A nanobody against a DUF3572 domain-containing protein

The starting design is a 118-residue nanobody that sits against a largely helical face of a DUF3572 domain-containing protein, using all three CDR loops and part of its framework.

Target sequence: MPFSADRAEVLGLKALTWLAGNEELLPIFLGSSGASLSDLRDRVNDPEFLGAVLDFLLMDDSWVMAFCDHEGVPYPSLVEARATLPGGEQVHWT

Starting nanobody: QVQLVEYGGGSVQAGGYLRLSCVASGSDGEVLLFGWYRQAPGKERELVASITKGGATDYADSVKGRFTISRDNAKNTVYLQMNSLKPEDTAVYYCAAAVLSDRIRLYWGQGTQVTVSS

Predicted structure:
């Protein structure tokens, strides 16, 4: 079945929540993305920001696996969610 | 400190219905996301349904069309209406909440037993 916009939003928020509680990955995300701690609070409803969180996790297979194992979802779910959120068709454009 | 308390568990016959609720108390922030999860003996915990503050939902395929998640933002309460219950739905059901205050934190309830007899 196609990945719905609702499901992508839900998964994005779950990823943000998981990342916000991850003491090892959170500083790396902030440093690489230029986001601040206040962005985690202020942009939780911003689909573009949720996409950026998924882009970060998708940079490393081990991060994808850790999150998906935590949530009990198939590993392709993050790629599908990213593709569904705004800007997802160009996730790794250079 | 947030506490989640589940209500409404119990035993029913196959084909019956139950309504679970979960109240988030002690919150000094916004509940971004509620989720219902379940775990049967000897099985891994699995997602049942999730709902955002804005009403976006996600359901496990095994419950689509039978279960409905909803929330009352004023009461910080999430509900799970479970219709057409099957013996396979027997599990401990857990409420989870992602709460935004000074940071985002995930909280879990203690769980409530749902038993469906054939």
């Amino acid at each position: 079945m196609p990945f719905s916009a609702d499901r992508a939003e839900v998964l994005g928020l779950k990823a943000l929540t998981w990342l916000a509680g991850n003491e090892e990955l959170l500083p790396i995300f902030l440093g690489s993305s230029g986001a601040s701690l206040s962005d985690l609070r202020d942009r939780v409803n911003d689909p573009e920001f949720l996409g950026a969180v998924l882009d970060f996790l998708l940079m490393d297979d081990s991060w994808v696996m850790a999150f998906c194992d935590h949530e009990g979802v198939p590993y392709p779910s993050l790629v599908e969610a990213r593709a569904t959120l705004p800007g997802g068709e160009q996730v790794h454009w250079t | 400190q947030v506490q989640l308390v589940e209500y409404g568990g119990g035993s029913v016959q196959a084909g019956g219905y139950l309504r679970l609720s979960c109240v988030a108390s002690g919150s000094d922030g916004e509940v971004l996301l509620f989720g219902w999860y379940r775990q049967a003996p000897g099985k891994e915990r699995e997602l049942v349904a999730s709902i955002t503050k804005g009403g976006a939902t996600d359901y496990a395929d095994s419950v689509k069309g039978r279960f409905t998640i909803s929330r009352d933002n004023a009461k910080n309460t999430v509900y799970l209406q479970m219709n057409s219950l099957k013996p396979e739905d027997t599990a401990v059901y857990y409420c989870a909440a992602a709460v935004l205050s000074d940071r985002i934190r995930l909280y879990w309830g203690q769980g409530t037993q749902v038993t469906v007899s054939s």

Numbering is sequential along each chain and follows no antibody scheme. All structures and outcomes here come from computation, not from experiment.

In CDR1, Leu32 rests against target Val44 and Leu33 against target Lys14. In CDR2, Ser50 hydrogen-bonds to that lysine, Thr52 and Ala56 lie along target residues between Asp6 and Leu13, and Asp58 forms a salt bridge with target Arg7. In CDR3, Ala98 and Ile104 meet target Thr17, while Leu100 covers target Arg41 and Val44. The framework's Tyr37 hydrogen-bonds to target Glu71, and Arg45 to the backbone of target His70. Each round makes replacements in the incumbent, the best design so far, and is judged against it.

Round 1 combines Ser50Thr with Leu106Phe and underperforms by a wide margin in silico. Ser50 was bonded to target Lys14, while Leu106 only grazed target Thr17 and His70. Threonine keeps the hydroxyl but adds a methyl group, and phenylalanine brings a rigid ring. Either might crowd its site, but the variant has no reliable placement from which to tell.

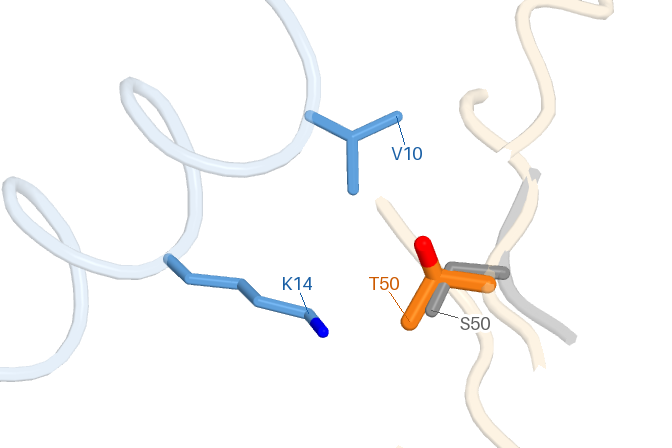
Ser50Thr beside target Val10 and Lys14, with the old side chain gray, the new one orange and target residues blue. Only one of the repeated predictions is pictured each time, with dashes for its possible hydrogen bonds; some don't hold up in repeat predictions, and the text doesn't count them.

Round 2, Leu33Arg with Thr52Pro, also underperforms badly, leaving the binding mode uncertain. Arginine puts a positive charge where leucine lay against target Lys14. Proline removes a backbone NH and constrains CDR2 where threonine met target Glu9, Val10 and Leu13. Both are plausible liabilities.

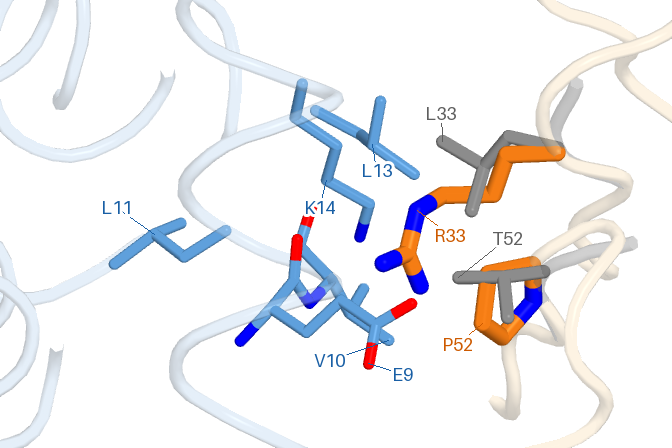
Leu33Arg and Thr52Pro laid onto the earlier pose, near target Glu9, Val10, Leu13 and Lys14.

In round 3, Ala56Tyr and Asp102Thr together underperform heavily. Ala56 sat against target Asp6, where a large ring may not fit, and Asp102 offered a negative charge at the edge of target Arg41. No dependable complex emerges to separate the two effects.

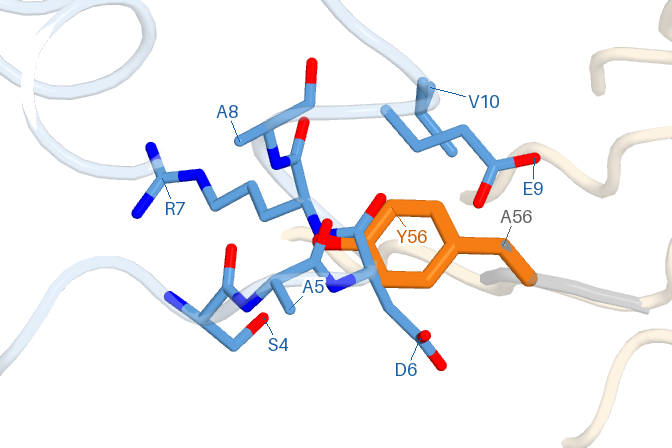
Ala56Tyr laid onto the earlier pose, beside target Ser4 through Val10.

Round 4 pairs Leu32Met with Ser101Thr and outperforms the incumbent in silico. Leucine's firm contact with target Val44 gives way to methionine's light touch across target Leu13, Val44 and Asn45. Thr101, like the serine, only brushes target Arg41, and Thr52 loses its packing against target Leu13. These contacts do not explain the gain, and neither replacement can claim it alone. Both are carried forward.

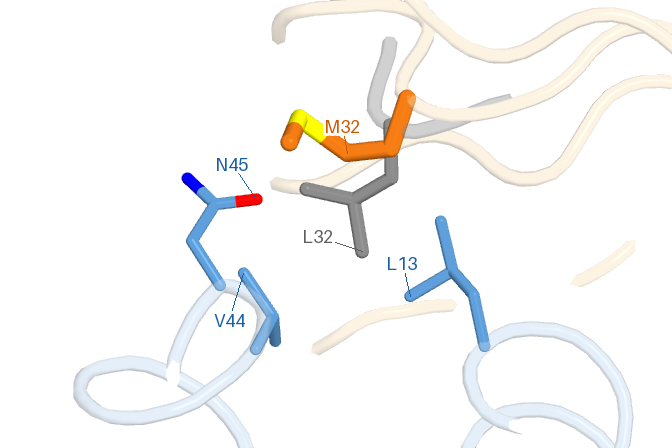
Leu32Met beside target Leu13, Val44 and Asn45.

Round 5 brings Gly55Pro and Leu100Met, and the variant underperforms severely, with no trustworthy pose. Gly55 lay just within reach of target Asp6, and proline forbids many backbone shapes that glycine allows. Methionine remains hydrophobic but may fit target Arg41 and Val44 less well than branched leucine.

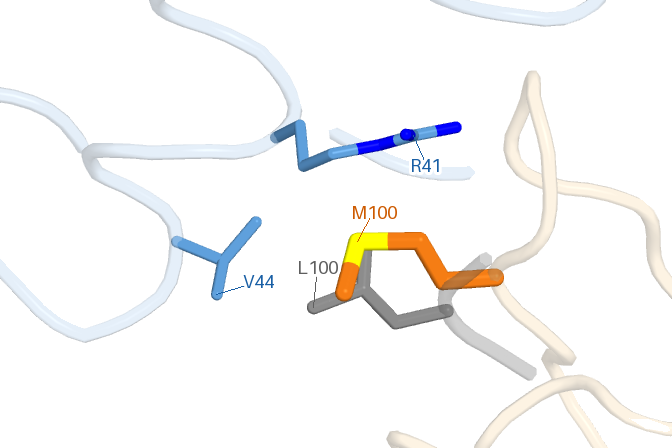
Leu100Met beside target Arg41 and Val44.

Ser50Asp and Leu100Asp, in round 6, likewise underperform by a large margin. On paper, the acids complement target Lys14 and Arg41. Yet carboxylates are costly to strip of water, and Asp100 gives up the nonpolar surface that covered target Val44. The placement is too uncertain to test either explanation.

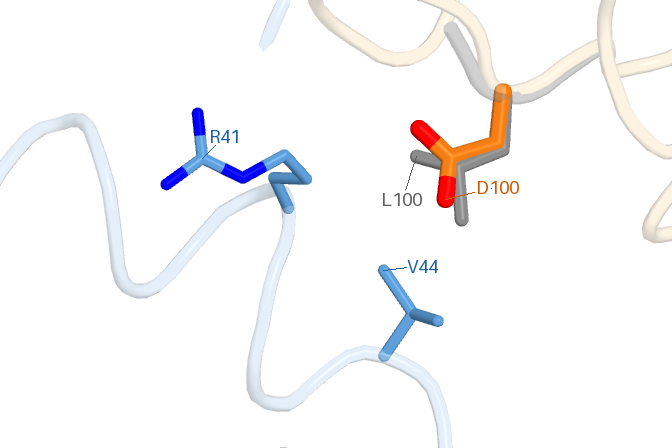
Leu100Asp laid onto the earlier pose, near target Arg41 and Val44.

Round 7 introduces Asp58Trp with Asp102Gln and greatly underperforms. Asp58 lay against target Arg7 and Val10, and tryptophan cannot keep its salt bridge to the arginine. Glutamine removes another negative charge near target Arg41. The lost charge pairing is a likely cause, though the modelled complex is unreliable.

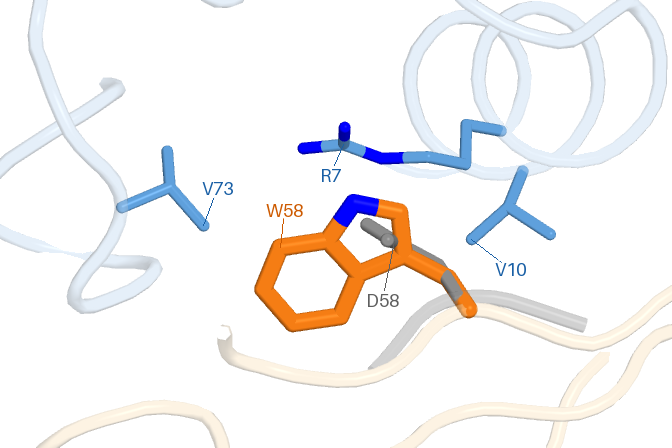
Asp58Trp laid onto the earlier pose, near target Arg7, Val10 and Val73.

With Met32Ile and Ala98Met, round 8 underperforms sharply and gives no convincing pose. Isoleucine puts a branch near the backbone where flexible methionine skimmed target Leu13, Val44 and Asn45. Ala98 already touched target Thr17, so a much longer side chain may have nowhere to go.

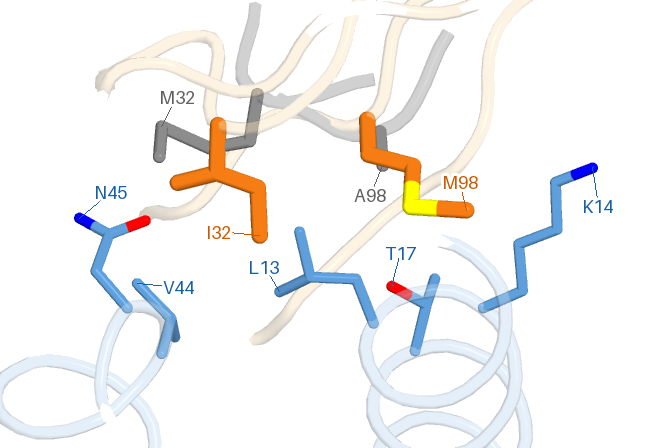
Met32Ile and Ala98Met among target Leu13, Lys14, Thr17, Val44 and Asn45.

Round 9 makes the single replacement Leu106His, which strongly underperforms in silico. Histidine keeps leucine's slight contact with target Thr17 but not that with target His70. Elsewhere, Tyr37 loses its hydrogen bond to target Glu71 and Leu100 slips off target Val44, although Thr52 and Ile104 gain packing against target Leu13 and Ala20, respectively. A peripheral residue can evidently affect how the whole nanobody sits.

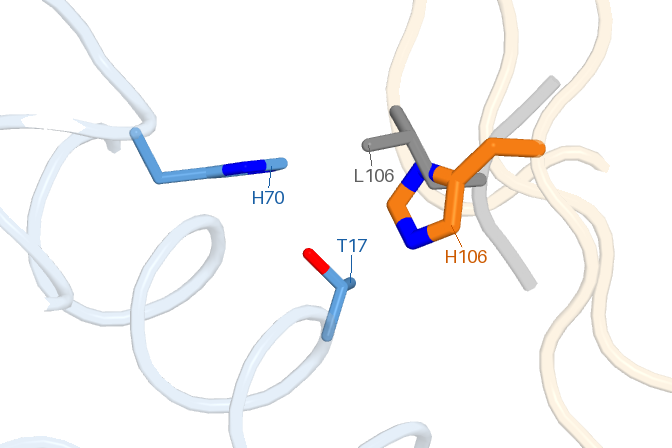
Leu106His beside target Thr17 and His70.

Round 10 tries Leu106Glu, which outperforms the incumbent. Where leucine hardly reached target His70, glutamate lies against it and forms a hydrogen bond. CDR3 also engages further: Arg103 meets target Leu40, and Ile104 gains a backbone hydrogen bond to that leucine and contact with target Val44. A flexible side chain ending in an acceptor seems to suit the histidine well enough to offset the like charge of nearby target Glu71. Glu106 joins the incumbent.

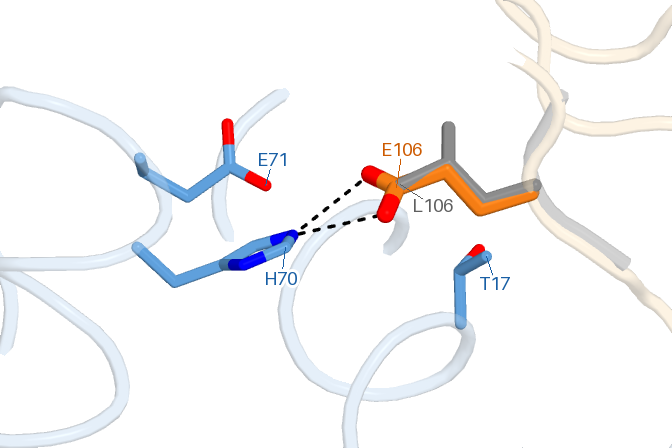
Leu106Glu beside target Thr17, His70 and Glu71.

In round 11, Arg105Ser with Glu106Thr underperforms by far. Serine loses arginine's faint contact with target Thr17, while threonine grazes that residue and makes no bond to target His70. The framework loosens too, as Tyr37, Arg45 and Leu47 lose contacts with target Glu71, His70 and Gly72, respectively. Extra packing from CDR1 and CDR2 does not compensate. Glu106 may be steadying this edge, although Arg105Ser could share the blame.

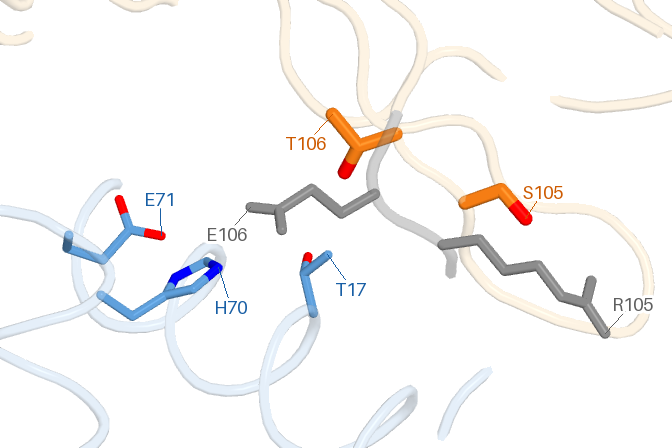
Glu106Thr and Arg105Ser near target Thr17, His70 and Glu71.

Round 12 tests Ser50Asn alone, and it underperforms. Asparagine preserves the hydrogen bond to target Lys14 and adds contact with target Val10, but Arg103 and Ile104 lose their hold on target Leu40 and Val44. The larger side chain may shift the nanobody enough to cost more in CDR3 than it gains locally.

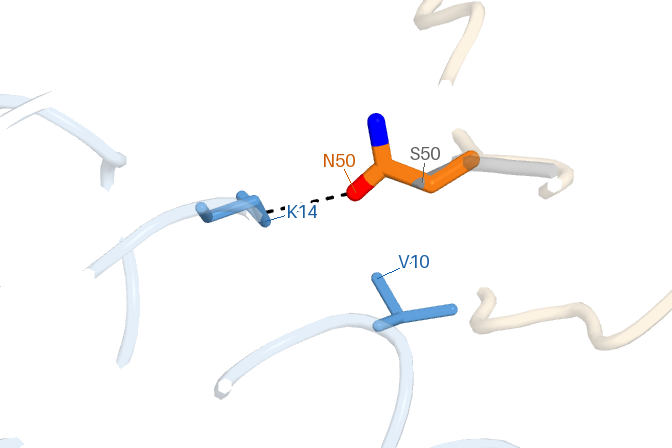
Ser50Asn beside target Val10 and Lys14.

Round 13 combines Met32Ile with Glu106Leu and underperforms heavily. Isoleucine settles against target Val44 more firmly than methionine did, but leucine cannot hydrogen-bond to target His70. Tyr37 loses packing against target Glu71, and Leu47 lets go of target Gly72 and Val73. The resemblance to round 11 points toward the missing glutamate, without clearing Ile32.

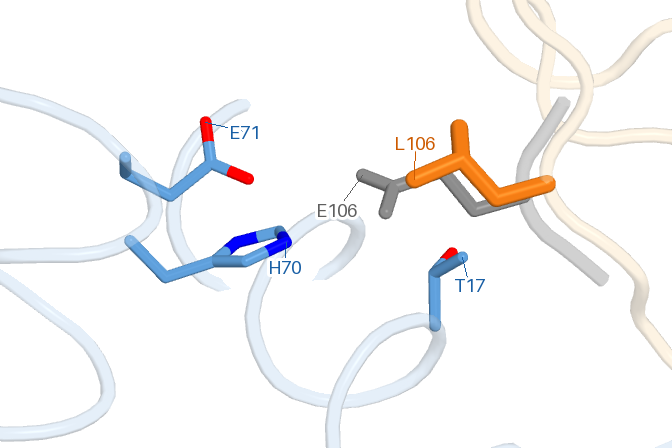
Glu106Leu beside target Thr17, His70 and Glu71.

Tyr59Ala with Leu100Val underperforms in round 14. Alanine gives up tyrosine's marginal contact with target Arg7. Valine, a carbon shorter than leucine, still meets target Arg41 but no longer Val44, and Arg103 loses its contacts with target Ala20 and Leu40. Met32 and Thr52 gain some packing, yet the shortened reach in CDR3 plausibly matters more.

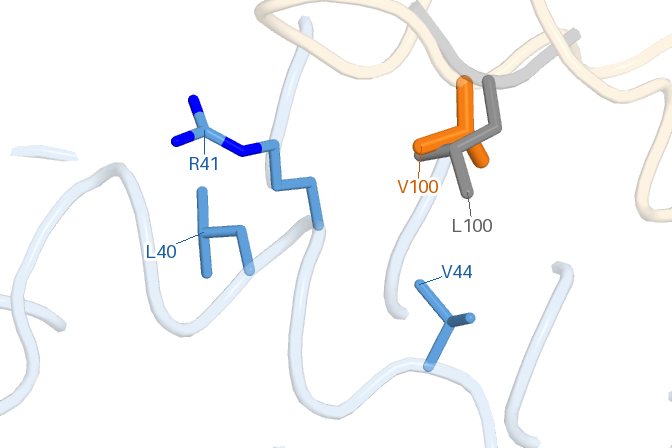
Leu100Val near target Leu40, Arg41 and Val44.

Round 15, Thr57Val, performs about level with the incumbent, which stays. Both side chains only skim target Asp6, Arg7 and Val10. Exchanging a hydroxyl for a methyl preserves the shape, and the hydroxyl appears to contribute little.

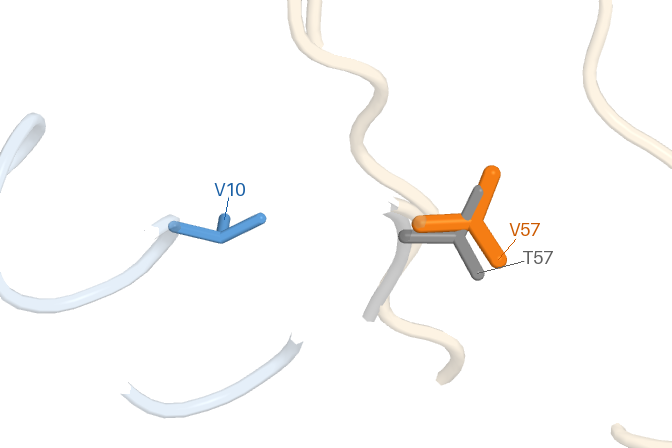
Thr57Val beside target Val10.

Round 16 joins Asp58Thr to Glu106Tyr and underperforms drastically, with no credible placement. It removes both the charge that paired with target Arg7 and the carboxylate that bonded to target His70. The new hydroxyl groups may be poor substitutes, but their separate costs are unknown.

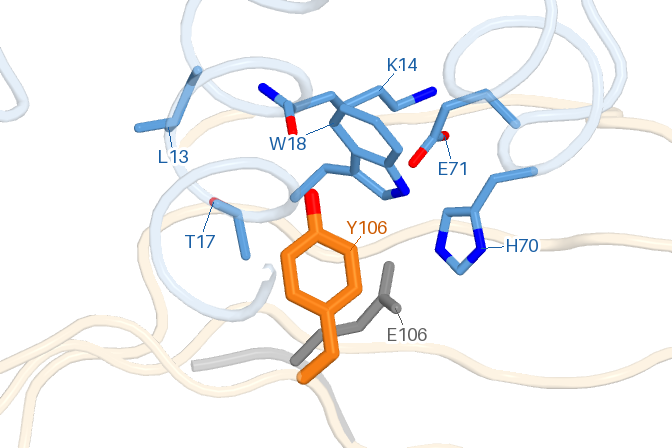
Glu106Tyr laid onto the earlier pose, near target Lys14, Thr17, Trp18, His70 and Glu71.

In round 17, Leu33Lys and Glu106Asp underperform by a wide margin, and the pose is again unresolved. Lysine, like arginine earlier, puts a positive charge beside target Lys14. Aspartate retains the acid but may be too short to reach target His70. Either could account for the result.

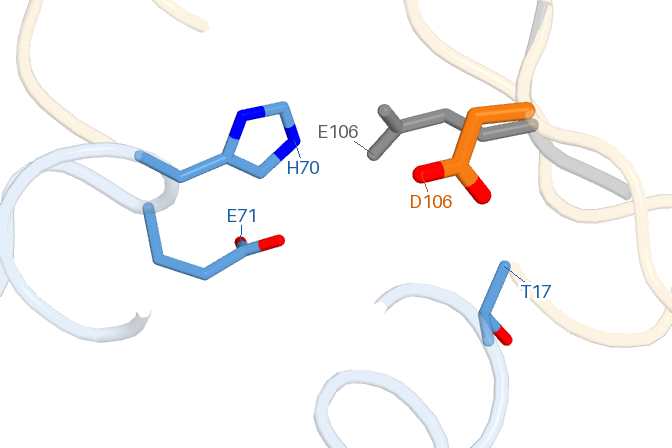
Glu106Asp laid onto the earlier pose, near target Thr17, His70 and Glu71.

Round 18 makes Tyr59Glu and roughly ties the incumbent, so it is not adopted. Tyrosine's slight contact with target Arg7 disappears, and glutamate finds no lasting partner despite its complementary charge. The ring thus seems dispensable, which suggests that Leu100Val was the costlier replacement in round 14.

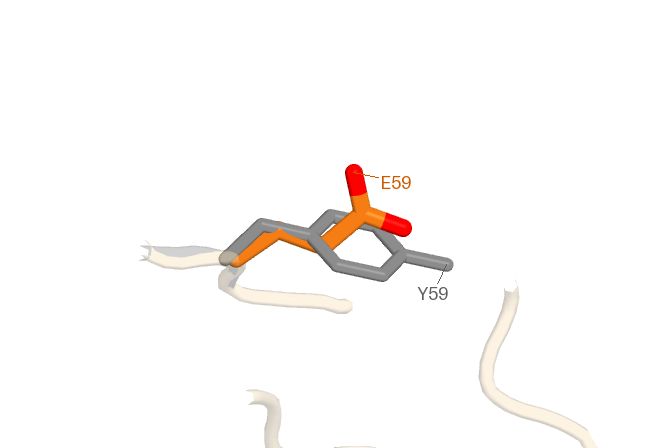
Tyr59Glu, with no target residue close enough to be drawn.

Round 19 pairs Phe34Met with Ala98Gly and outperforms the incumbent in silico. Neither side chain at position 34 holds a steady contact with the target, and glycine gives up alanine's contact with target Thr17. Arg103 gains packing against target Ala20, while Ile104 loses contact with target Leu13 and Leu16 and its backbone bond to Leu40. Changes inside the nanobody may let CDR3 settle differently, but the contacts do not explain the improvement. Both replacements are kept.

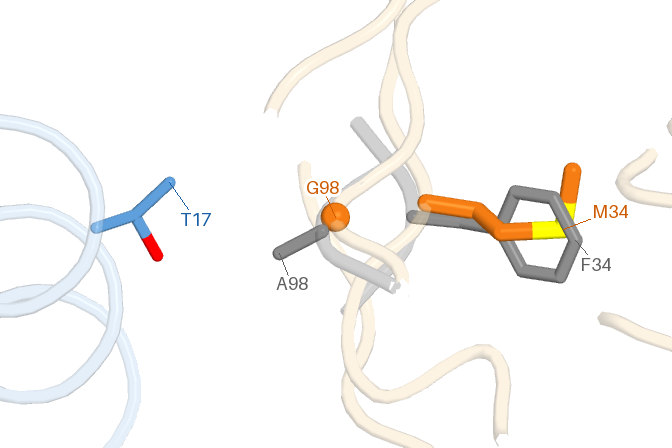
Ala98Gly and Phe34Met, with target Thr17.

This variant is the best overall, carrying Leu32Met, Phe34Met, Ala98Gly, Ser101Thr and Leu106Glu. It far outperforms the starting design in silico, and its interface is predicted with confidence.

Final nanobody: QVQLVEYGGGSVQAGGYLRLSCVASGSDGEVMLMGWYRQAPGKERELVASITKGGATDYADSVKGRFTISRDNAKNTVYLQMNSLKPEDTAVYYCAAGVLTDRIREYWGQGTQVTVSS

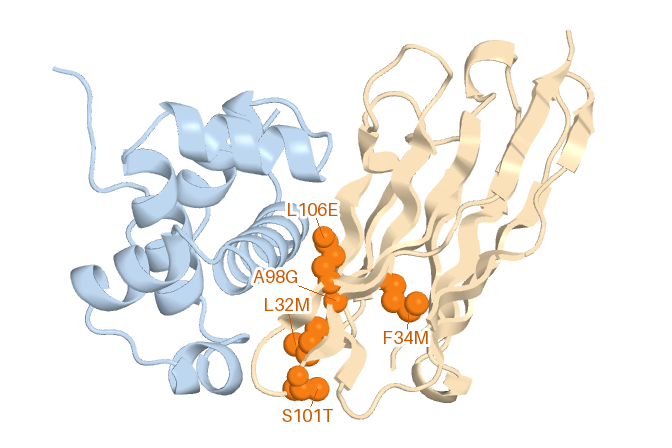
The whole final complex, with the target pale blue, the binder pale orange and side chains that differ from the start as orange spheres.

The predictions favor a binder that pairs well-placed polar groups with modest hydrophobic side chains. Along the target's first helix, they favor an acid at binder position 58 for Arg7, and a small serine at 50 and a nonpolar leucine at 33 for Lys14, with compact Thr52 and Ala56 alongside. Around target Arg41 and Val44, leucine at 100 has the reach to cover both, supported by Ile104 and by Arg103 at target Ala20 and Leu40. At the target's His70 to Val73 segment, they favor glutamate at 106, the only replacement shown to help by itself, together with framework Tyr37, Arg45 and Leu47.

Positions 57 and 59 tolerate some change, while Met32 with Thr101 and Met34 with Gly98 are supported only as pairs. The predictions argue most directly against asparagine at 50 and histidine or leucine at 106. More tentatively, since these changes came in pairs, they disfavor positive charge at 33, proline in CDR2, bulk at 56 or 98, loss of the acid at 58, and a shorter or charged residue at 100.